Scientist: The target is barrier to autointegration factor from Panagrellus redivivus.

Target sequence: MGEKSVLALPGIGIAYGLRLIGDGYSKAYVLFGKFLILRQDKTQFILWLKQRFGISIYHATNTANCFKEWADQYM

Starting minibinder: SVREIRQELLRMTRALEKTADSPELKPLVRFARRIMAFFERQARRYSGNPEMIERLRRRADMVLKDLNAAAKALKAEQ

Modelled complex:
């Protein structure tokens, strides 16, 4: 994942990305850490994104699927 | 070598355990342990291939470094 910006994530466009950056989630790995805190539960992560940042369910699902696939490569 | 990867993974996982010292952050440690198990298996699988072992070491280092950085950032939000 490296030093990639949150803006590089699927589902995160400029408007959503600026809200994430403003709340301390500028790097993709920080947001991935939050996904892990939520125990890799896509539904909880999607709802958290929607509730906190107003990210649509469709866009948040793309981000959650990306993170789940990334995590699953280490199974 | 497989032993060198194991020692590096242990060092980085222990560093993460010190940073992620709250129940909320425990899932990061659990994922790091999964990472360690995965790379130990891959290192054993490719133990006769030095190029592959080095690629595995670099990849493991990047992942655990990212996890440690994530833990520090998320701890600061506590």
């Amino acid at each position: 994942m490296g030093e990639k910006s949150v803006l590089a994530l699927p589902g995160i466009g400029i408007a959503y990305g600026l809200r994430l950056i403003g709340d301390g989630y500028s790097k993709a790995y920080v947001l991935f850490g939050k996904f892990l805190i939520l125990r890799q539960d896509k539904t909880q992560f999607i709802l958290w994104l929607k509730q906190r940042f107003g990210i649509s369910i469709y866009h948040a699902t793309n981000t959650a699927n990306c993170f789940k696939e990334w995590a699953d490569q280490y199974m | 070598s497989v032993r060198e990867i194991r020692q590096e993974l242990l060092r980085m996982t222990r560093a993460l355990e010190k940073t992620a010292d709250s129940p909320e952050l425990k899932p990061l440690v659990r994922f790091a342990r999964r990472i360690m198990a995965f790379f130990e298996r891959q290192a054993r699988r490719y133990s006769g291939n030095p190029e592959m072992i080095e690629r595995l070491r670099r990849r493991a280092d990047m992942v655990l470094k990212d996890l440690n950085a994530a833990a520090k950032a998320l701890k600061a939000e506590q």

Every structure and every gain, loss or tie here is computed rather than measured.

The first trial puts glutamate in place of the binder's Asp66 and proline in place of its Leu74. Asp66 hydrogen-bonds to the target's Gly2 backbone and touches its Tyr29, while Leu74 rests against the target's Val30, Gly33 and Ile37. What happens?

Colleague: The design ranks far lower, with no reliable placement on the target. Proline probably disrupts the binder's third helix, though the glutamate may contribute. Neither change is kept.

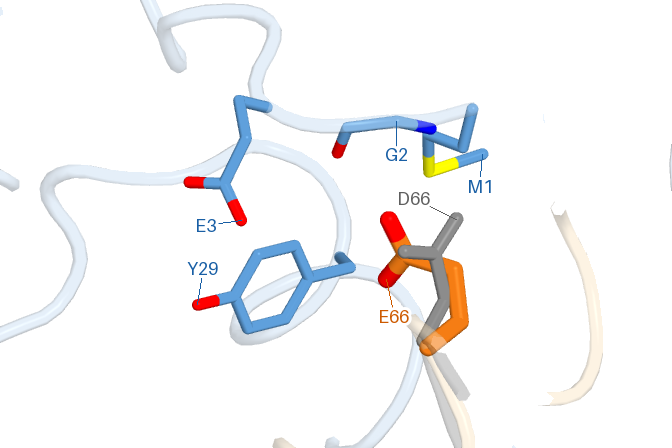
Glutamate (orange) in place of Asp66 (gray), overlaid on the earlier pose near the target's Gly2, Glu3 and Tyr29 (blue). Throughout, dashed lines are the polar contacts of just the one model drawn; some don't hold up in repeat predictions, and the text doesn't count them.

Scientist: What about tyrosine in place of Pro27 and histidine in place of Arg34, in the binder's second helix? The old residues touch the target's Ile37 and Met75, respectively.

Colleague: That is a large predicted loss. The binder sits differently, with Tyr27 against the target's Met1, Phe32, Leu36 and Met75. His34 hydrogen-bonds to the target's Gly24 backbone and meets its Tyr29 and Val30. The new rings may not fit the original arrangement.

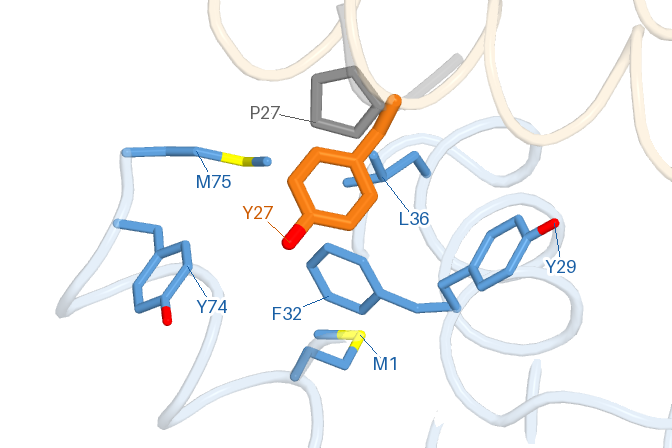
Tyrosine in place of Pro27 near the target's Phe32, Leu36 and Met75, with the old binder overlaid on the new pose.

Scientist: Next come asparagine in place of Phe31 and methionine in place of Leu67. Phe31 nestles among the target's Phe32, Leu36, Trp70 and Ala71, while Leu67 only grazes that Leu36.

Colleague: It ranks much lower, and no dependable complex emerges. Small, polar asparagine is probably a poor match for that hydrophobic patch, but its effect isn't separated from the methionine's.

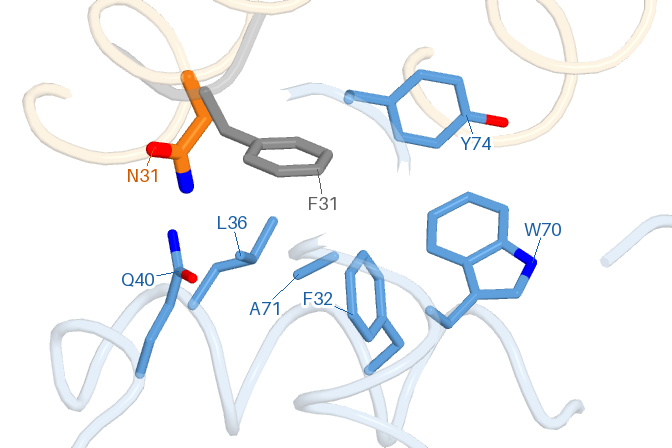
Asparagine in place of Phe31, overlaid on the earlier pose near the target's Phe32, Leu36 and Trp70.

Scientist: And isoleucine in place of Leu25, with valine in place of Ala70? Leu25 contacts the target's Ile37, and Ala70 the target's Tyr29.

Colleague: The predicted loss is large, and the binder's position becomes uncertain. Both new side chains branch close to the backbone, which may strain the helices or crowd the interface.

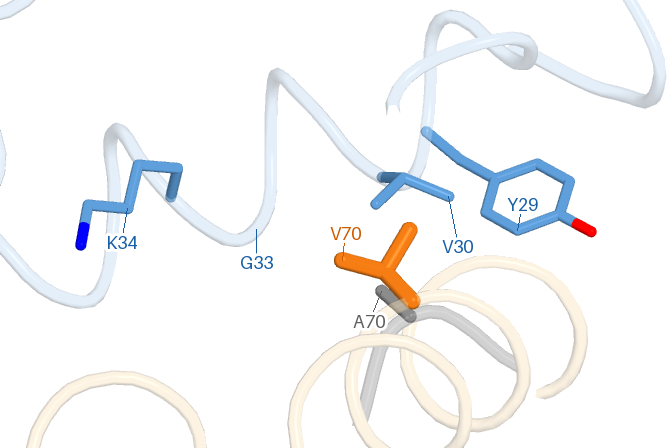
Valine in place of Ala70, overlaid on the earlier pose near the target's Tyr29, Val30 and Gly33.

Scientist: How about tyrosine in place of Glu24 and asparagine in place of Pro27? Glu24 brushes the target's Ile37, and Pro27 lies against it.

Colleague: This ranks far lower too, without a trustworthy pose. Proline may help define the start of the second helix while offering a nonpolar surface, though either change could be responsible.

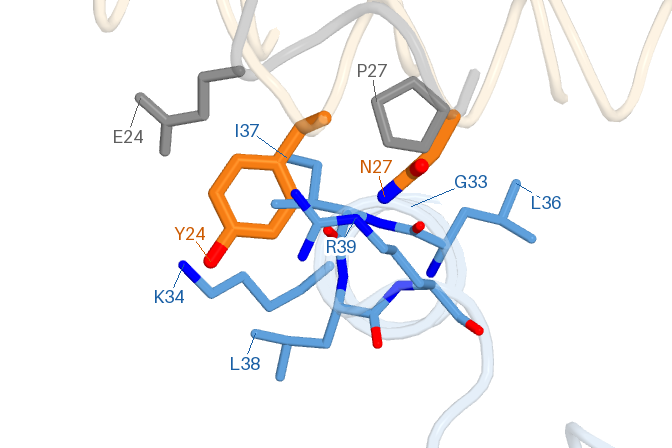
Tyrosine in place of Glu24 and asparagine in place of Pro27, overlaid on the earlier pose near the target's Ile37.

Scientist: Now take tyrosine in place of Phe31, at the hydrophobic patch, and asparagine in place of Asp66, beside the target's Gly2 and Tyr29.

Colleague: It ranks about level, so the start remains the best design so far. Tyr31 keeps the target's Phe32, Leu36 and Ala71 but loses its Trp70, and Asn66 preserves the backbone hydrogen bond. Retaining the ring and that bond seems sufficient here.

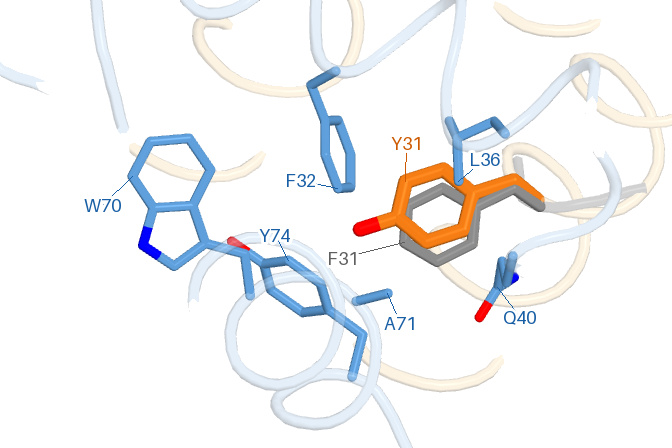
Tyrosine in place of Phe31, near the target's Phe32, Leu36, Trp70 and Ala71.

Scientist: What of methionine in place of Phe38 and alanine in place of Arg41? Phe38 leans on the target's Tyr74, and Arg41 hydrogen-bonds to the target's Met75 backbone.

Colleague: The ranking is essentially unchanged, and neither is carried forward. Met38 still meets the target's Tyr74, while Ala41 has no lasting contact. The binder's Phe31 and Val63 now reach that tyrosine as its Phe39 lets go, so repacking may offset the missing bond.

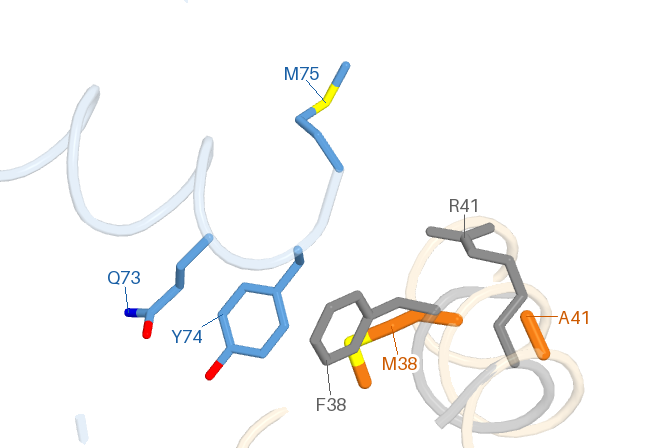
Methionine in place of Phe38 and alanine in place of Arg41, near the target's Tyr74 and Met75.

Scientist: Next are histidine in place of Asp66 and methionine in place of Glu77. Asp66 has its bond to the target's Gly2, and Glu77 touches and hydrogen-bonds to the target's Tyr25.

Colleague: This ranks higher and becomes the best design so far, with both changes carried forward. His66 lies against the target's Gly2, Glu3 and Tyr29 and hydrogen-bonds to that Glu3. Met77 covers the target's Gly24 and Tyr25. Trading an acid for a hydrogen-bond donor beside a glutamate may help, as may nonpolar packing on a tyrosine, but neither is tested alone.

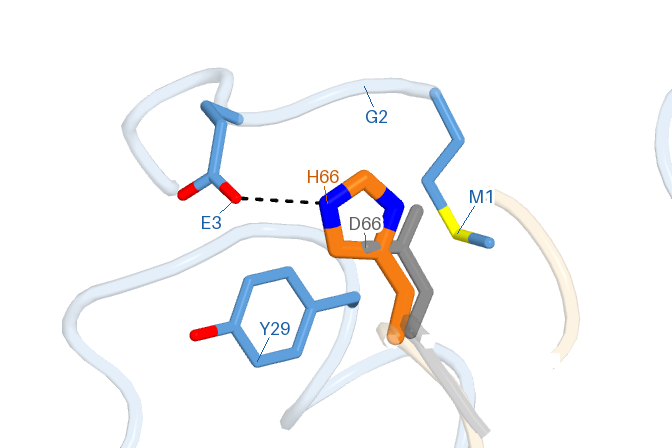
Histidine in place of Asp66, near the target's Gly2, Glu3 and Tyr29.

Scientist: On that design, what about isoleucine in place of Phe39 and histidine in place of Leu74? Phe39 touches the target's Tyr74, and the binder's Leu74 spans the target's Val30, Gly33, Lys34 and Ile37.

Colleague: It is a predicted gain, and both join the best design so far. Ile39 makes no steady contact, and His74 keeps only the target's Ile37. The binder's Leu28 picks up the target's Gly33, while Ala70 eases off the target's Tyr29. These contacts don't explain the gain.

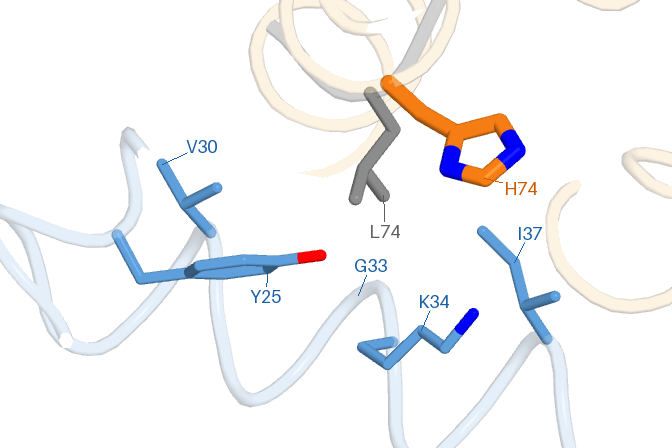
Histidine in place of Leu74, near the target's Val30, Gly33, Lys34 and Ile37.

Scientist: Then come valine in place of Ile35, which meets the target's Tyr74, and leucine in place of Ala69, which meets the target's Tyr29.

Colleague: That is roughly a tie, so neither is kept. Both retain their partners, and the binder's Arg59 gains packing and a hydrogen bond with the target's Tyr74. These positions seem to allow some variation in nonpolar size.

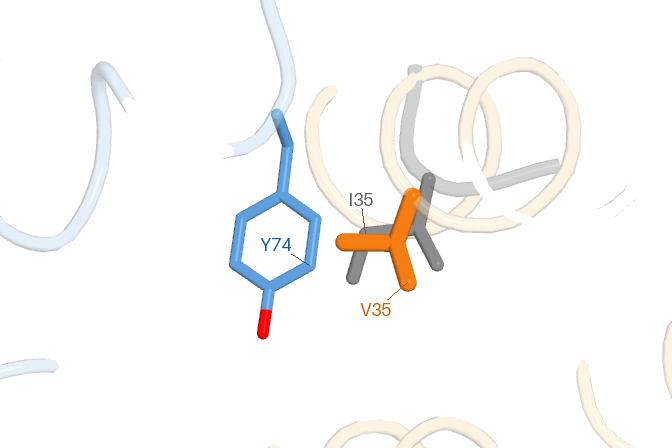
Valine in place of Ile35, near the target's Tyr74.

Scientist: Suppose asparagine in place of Pro27 comes with tyrosine in place of Phe31. Pro27 contacts the target's Ile37, and Phe31 now contacts the target's Phe32, Leu36, Ala71 and Tyr74.

Colleague: The pair ranks far lower. Asn27 still touches the target's Ile37 and hydrogen-bonds to its backbone, while Tyr31 loses the target's Tyr74. Tyrosine is tolerated in an earlier trial, so suspicion falls on losing the proline, although the surrounding design differs.

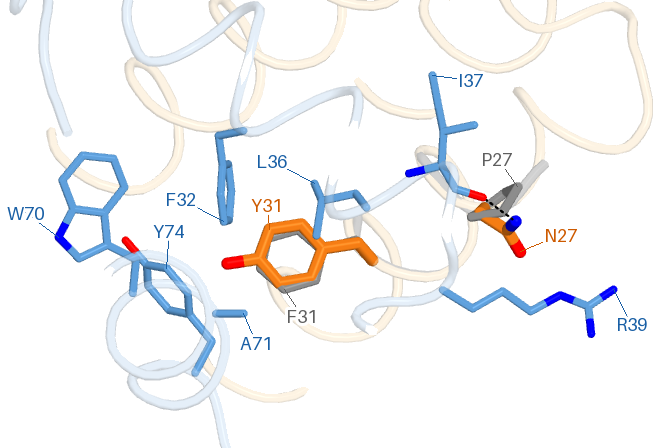
Tyrosine in place of Phe31 and asparagine in place of Pro27, near the target's Phe32, Leu36 and Ile37.

Scientist: And arginine in place of Glu24, with tyrosine in place of Ala70? Glu24 skims the target's Ile37, and Ala70 now only skims the target's Tyr29, Val30 and Gly33.

Colleague: A large predicted loss follows. Arg24 stays peripheral, while Tyr70 presses against the target's Val30, Gly33 and Ile37. The binder's Leu28 and Ala73 lose the target's Gly33 and Val30, respectively, suggesting that the ring displaces its neighbours.

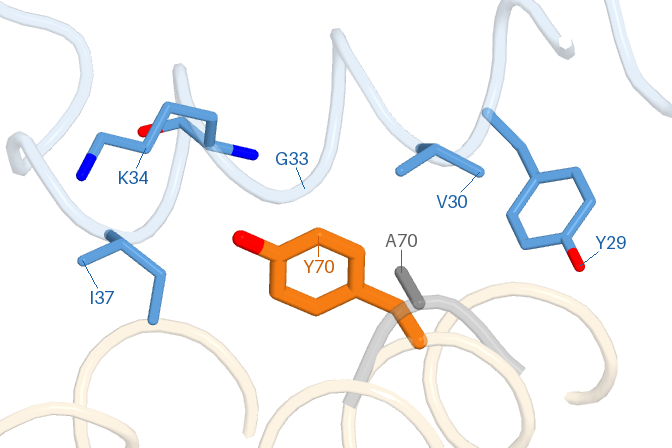
Tyrosine in place of Ala70, near the target's Val30, Gly33 and Ile37.

Scientist: What about glutamate in place of Leu67 and phenylalanine in place of Met77? Leu67 hardly reaches the target's Leu36, and Met77 rests on the target's Gly24 and Tyr25.

Colleague: It ranks much lower, with no convincing docked arrangement. A charge at position 67 may disturb the binder's own packing, or the rigid ring may fit less well than flexible methionine.

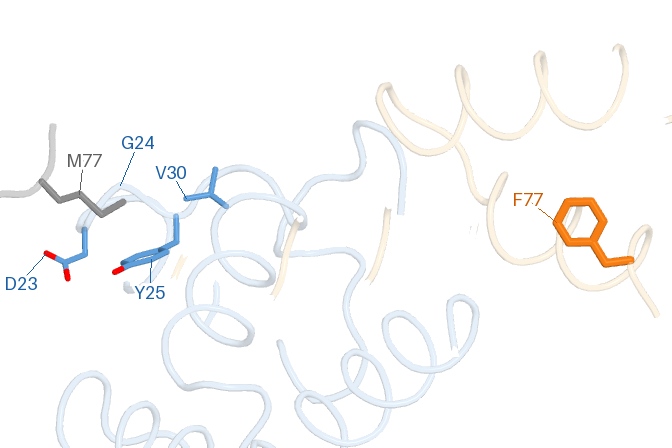
Phenylalanine in place of Met77, overlaid on the earlier pose near the target's Gly24 and Tyr25.

Scientist: Now consider aspartate in place of Glu24, at the fringe of the target's Ile37, and isoleucine in place of Ala69, against the target's Tyr29.

Colleague: The predicted loss is again large, and the pose is unresolved. Leucine is tolerated at position 69, so size alone is an unlikely cause. Isoleucine's branching or the shorter acid could be.

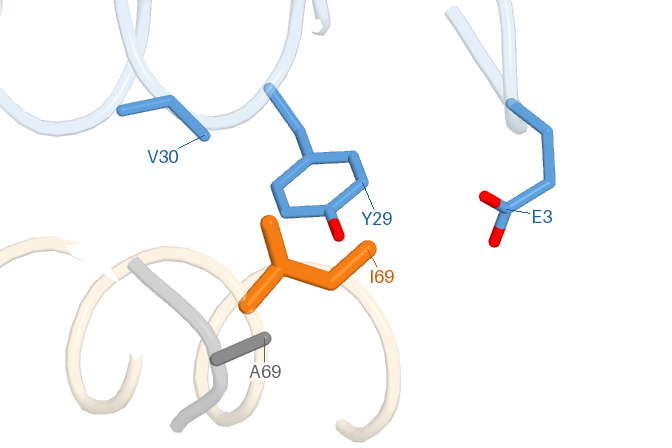
Isoleucine in place of Ala69, overlaid on the earlier pose near the target's Glu3, Tyr29 and Val30.

Scientist: How do tryptophan in place of Arg34 and glutamate in place of Met77 fare? Arg34 lies along the target's Tyr74 and Met75, and Met77 along the target's Gly24 and Tyr25.

Colleague: Together they rank far lower. The binder shifts, and Trp34 keeps only the target's Tyr74. Glu77 forms salt bridges with the target's Lys34 and Arg52 and touches its Trp48. Meanwhile, the binder's Phe31 and Phe38 lose the target's Ala71 and Tyr74, respectively. The salt bridges apparently don't make up for the disturbed packing.

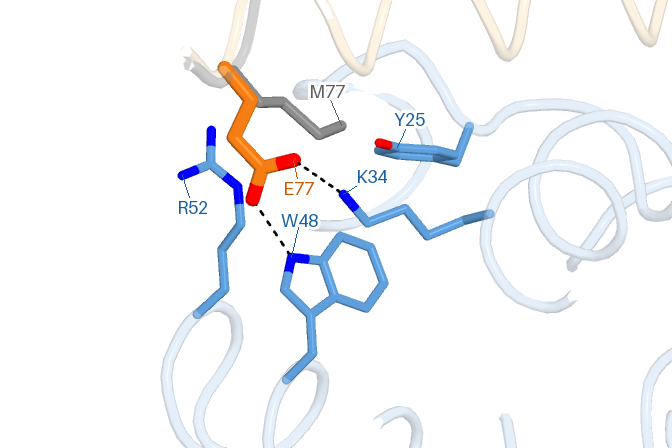
Glutamate in place of Met77 near the target's Lys34, Trp48 and Arg52, with the old binder overlaid on the new pose.

Scientist: Next are glutamate in place of Arg34 and threonine in place of Ile35. Both old residues touch the target's Tyr74, and Arg34 also reaches its Met75.

Colleague: That brings a large predicted loss and no reliable pose. Reversing the charge near the end of the target's chain may be unfavorable, and threonine offers the tyrosine less nonpolar surface.

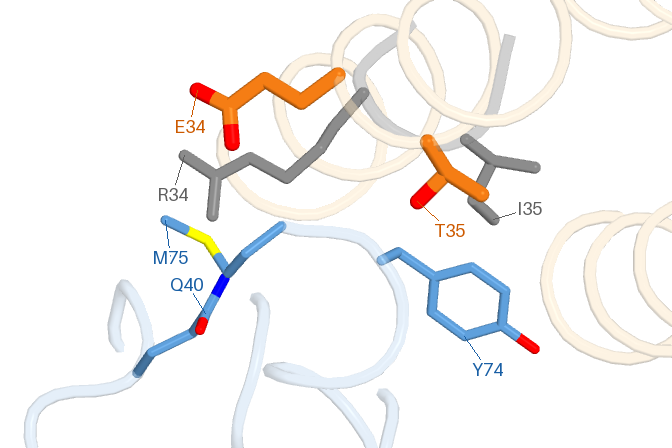
Glutamate in place of Arg34 and threonine in place of Ile35, overlaid on the earlier pose near the target's Tyr74 and Met75.

Scientist: And histidine in place of Glu24, with glutamine in place of Phe31? Glu24 grazes the target's Ile37, while Phe31 sits among the target's Phe32, Leu36, Ala71 and Tyr74.

Colleague: It ranks far lower, and the binder cannot be placed with confidence. As with asparagine at position 31, losing the aromatic ring is a plausible cause, though the histidine may share the blame.

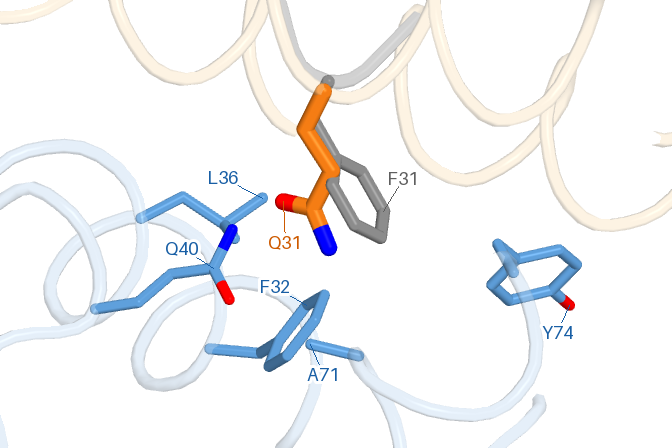
Glutamine in place of Phe31, overlaid on the earlier pose near the target's Phe32, Leu36 and Tyr74.

Scientist: Which design is best overall?

Colleague: The one with isoleucine in place of Phe39, histidine in place of both Asp66 and Leu74, and methionine in place of Glu77. It ranks far higher than the start, and its interface is confidently predicted.

Final sequence: SVREIRQELLRMTRALEKTADSPELKPLVRFARRIMAFIERQARRYSGNPEMIERLRRRADMVLKHLNAAAKAHKAMQ

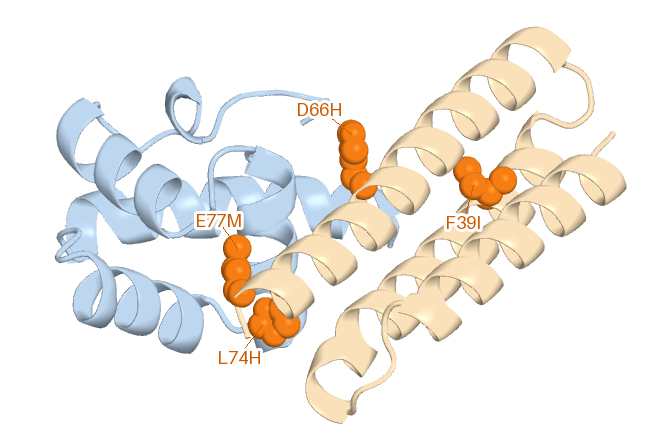
The final complex, with the target pale blue, the binder pale orange and the side chains that differ from the start as orange spheres.

Scientist: So what does this target want from a binder?

Colleague: The predictions favor a largely nonpolar face on two helices, though paired changes leave individual roles uncertain. On the binder's second helix, they favor an aromatic ring at 31 against the target's Phe32, Leu36 and Ala71, with Leu25, Pro27 and Leu28 around the target's Ile37. Arg34 and nonpolar side chains at 35 and 38 cover the target's Tyr74.

On the third helix, they favor histidine at 66 beside the target's Glu3, histidine at 74 together with isoleucine at 39 on the second helix, a small residue at 70, and methionine at 77 against the target's Tyr25.

They disfavor designs with amide side chains at 31, proline within the third helix, added bulk at 70, an acid at 67, or replacements for Glu24, Pro27 or Arg34. Extra hydrogen bonds and salt bridges do not guarantee a predicted gain, especially when existing packing is lost.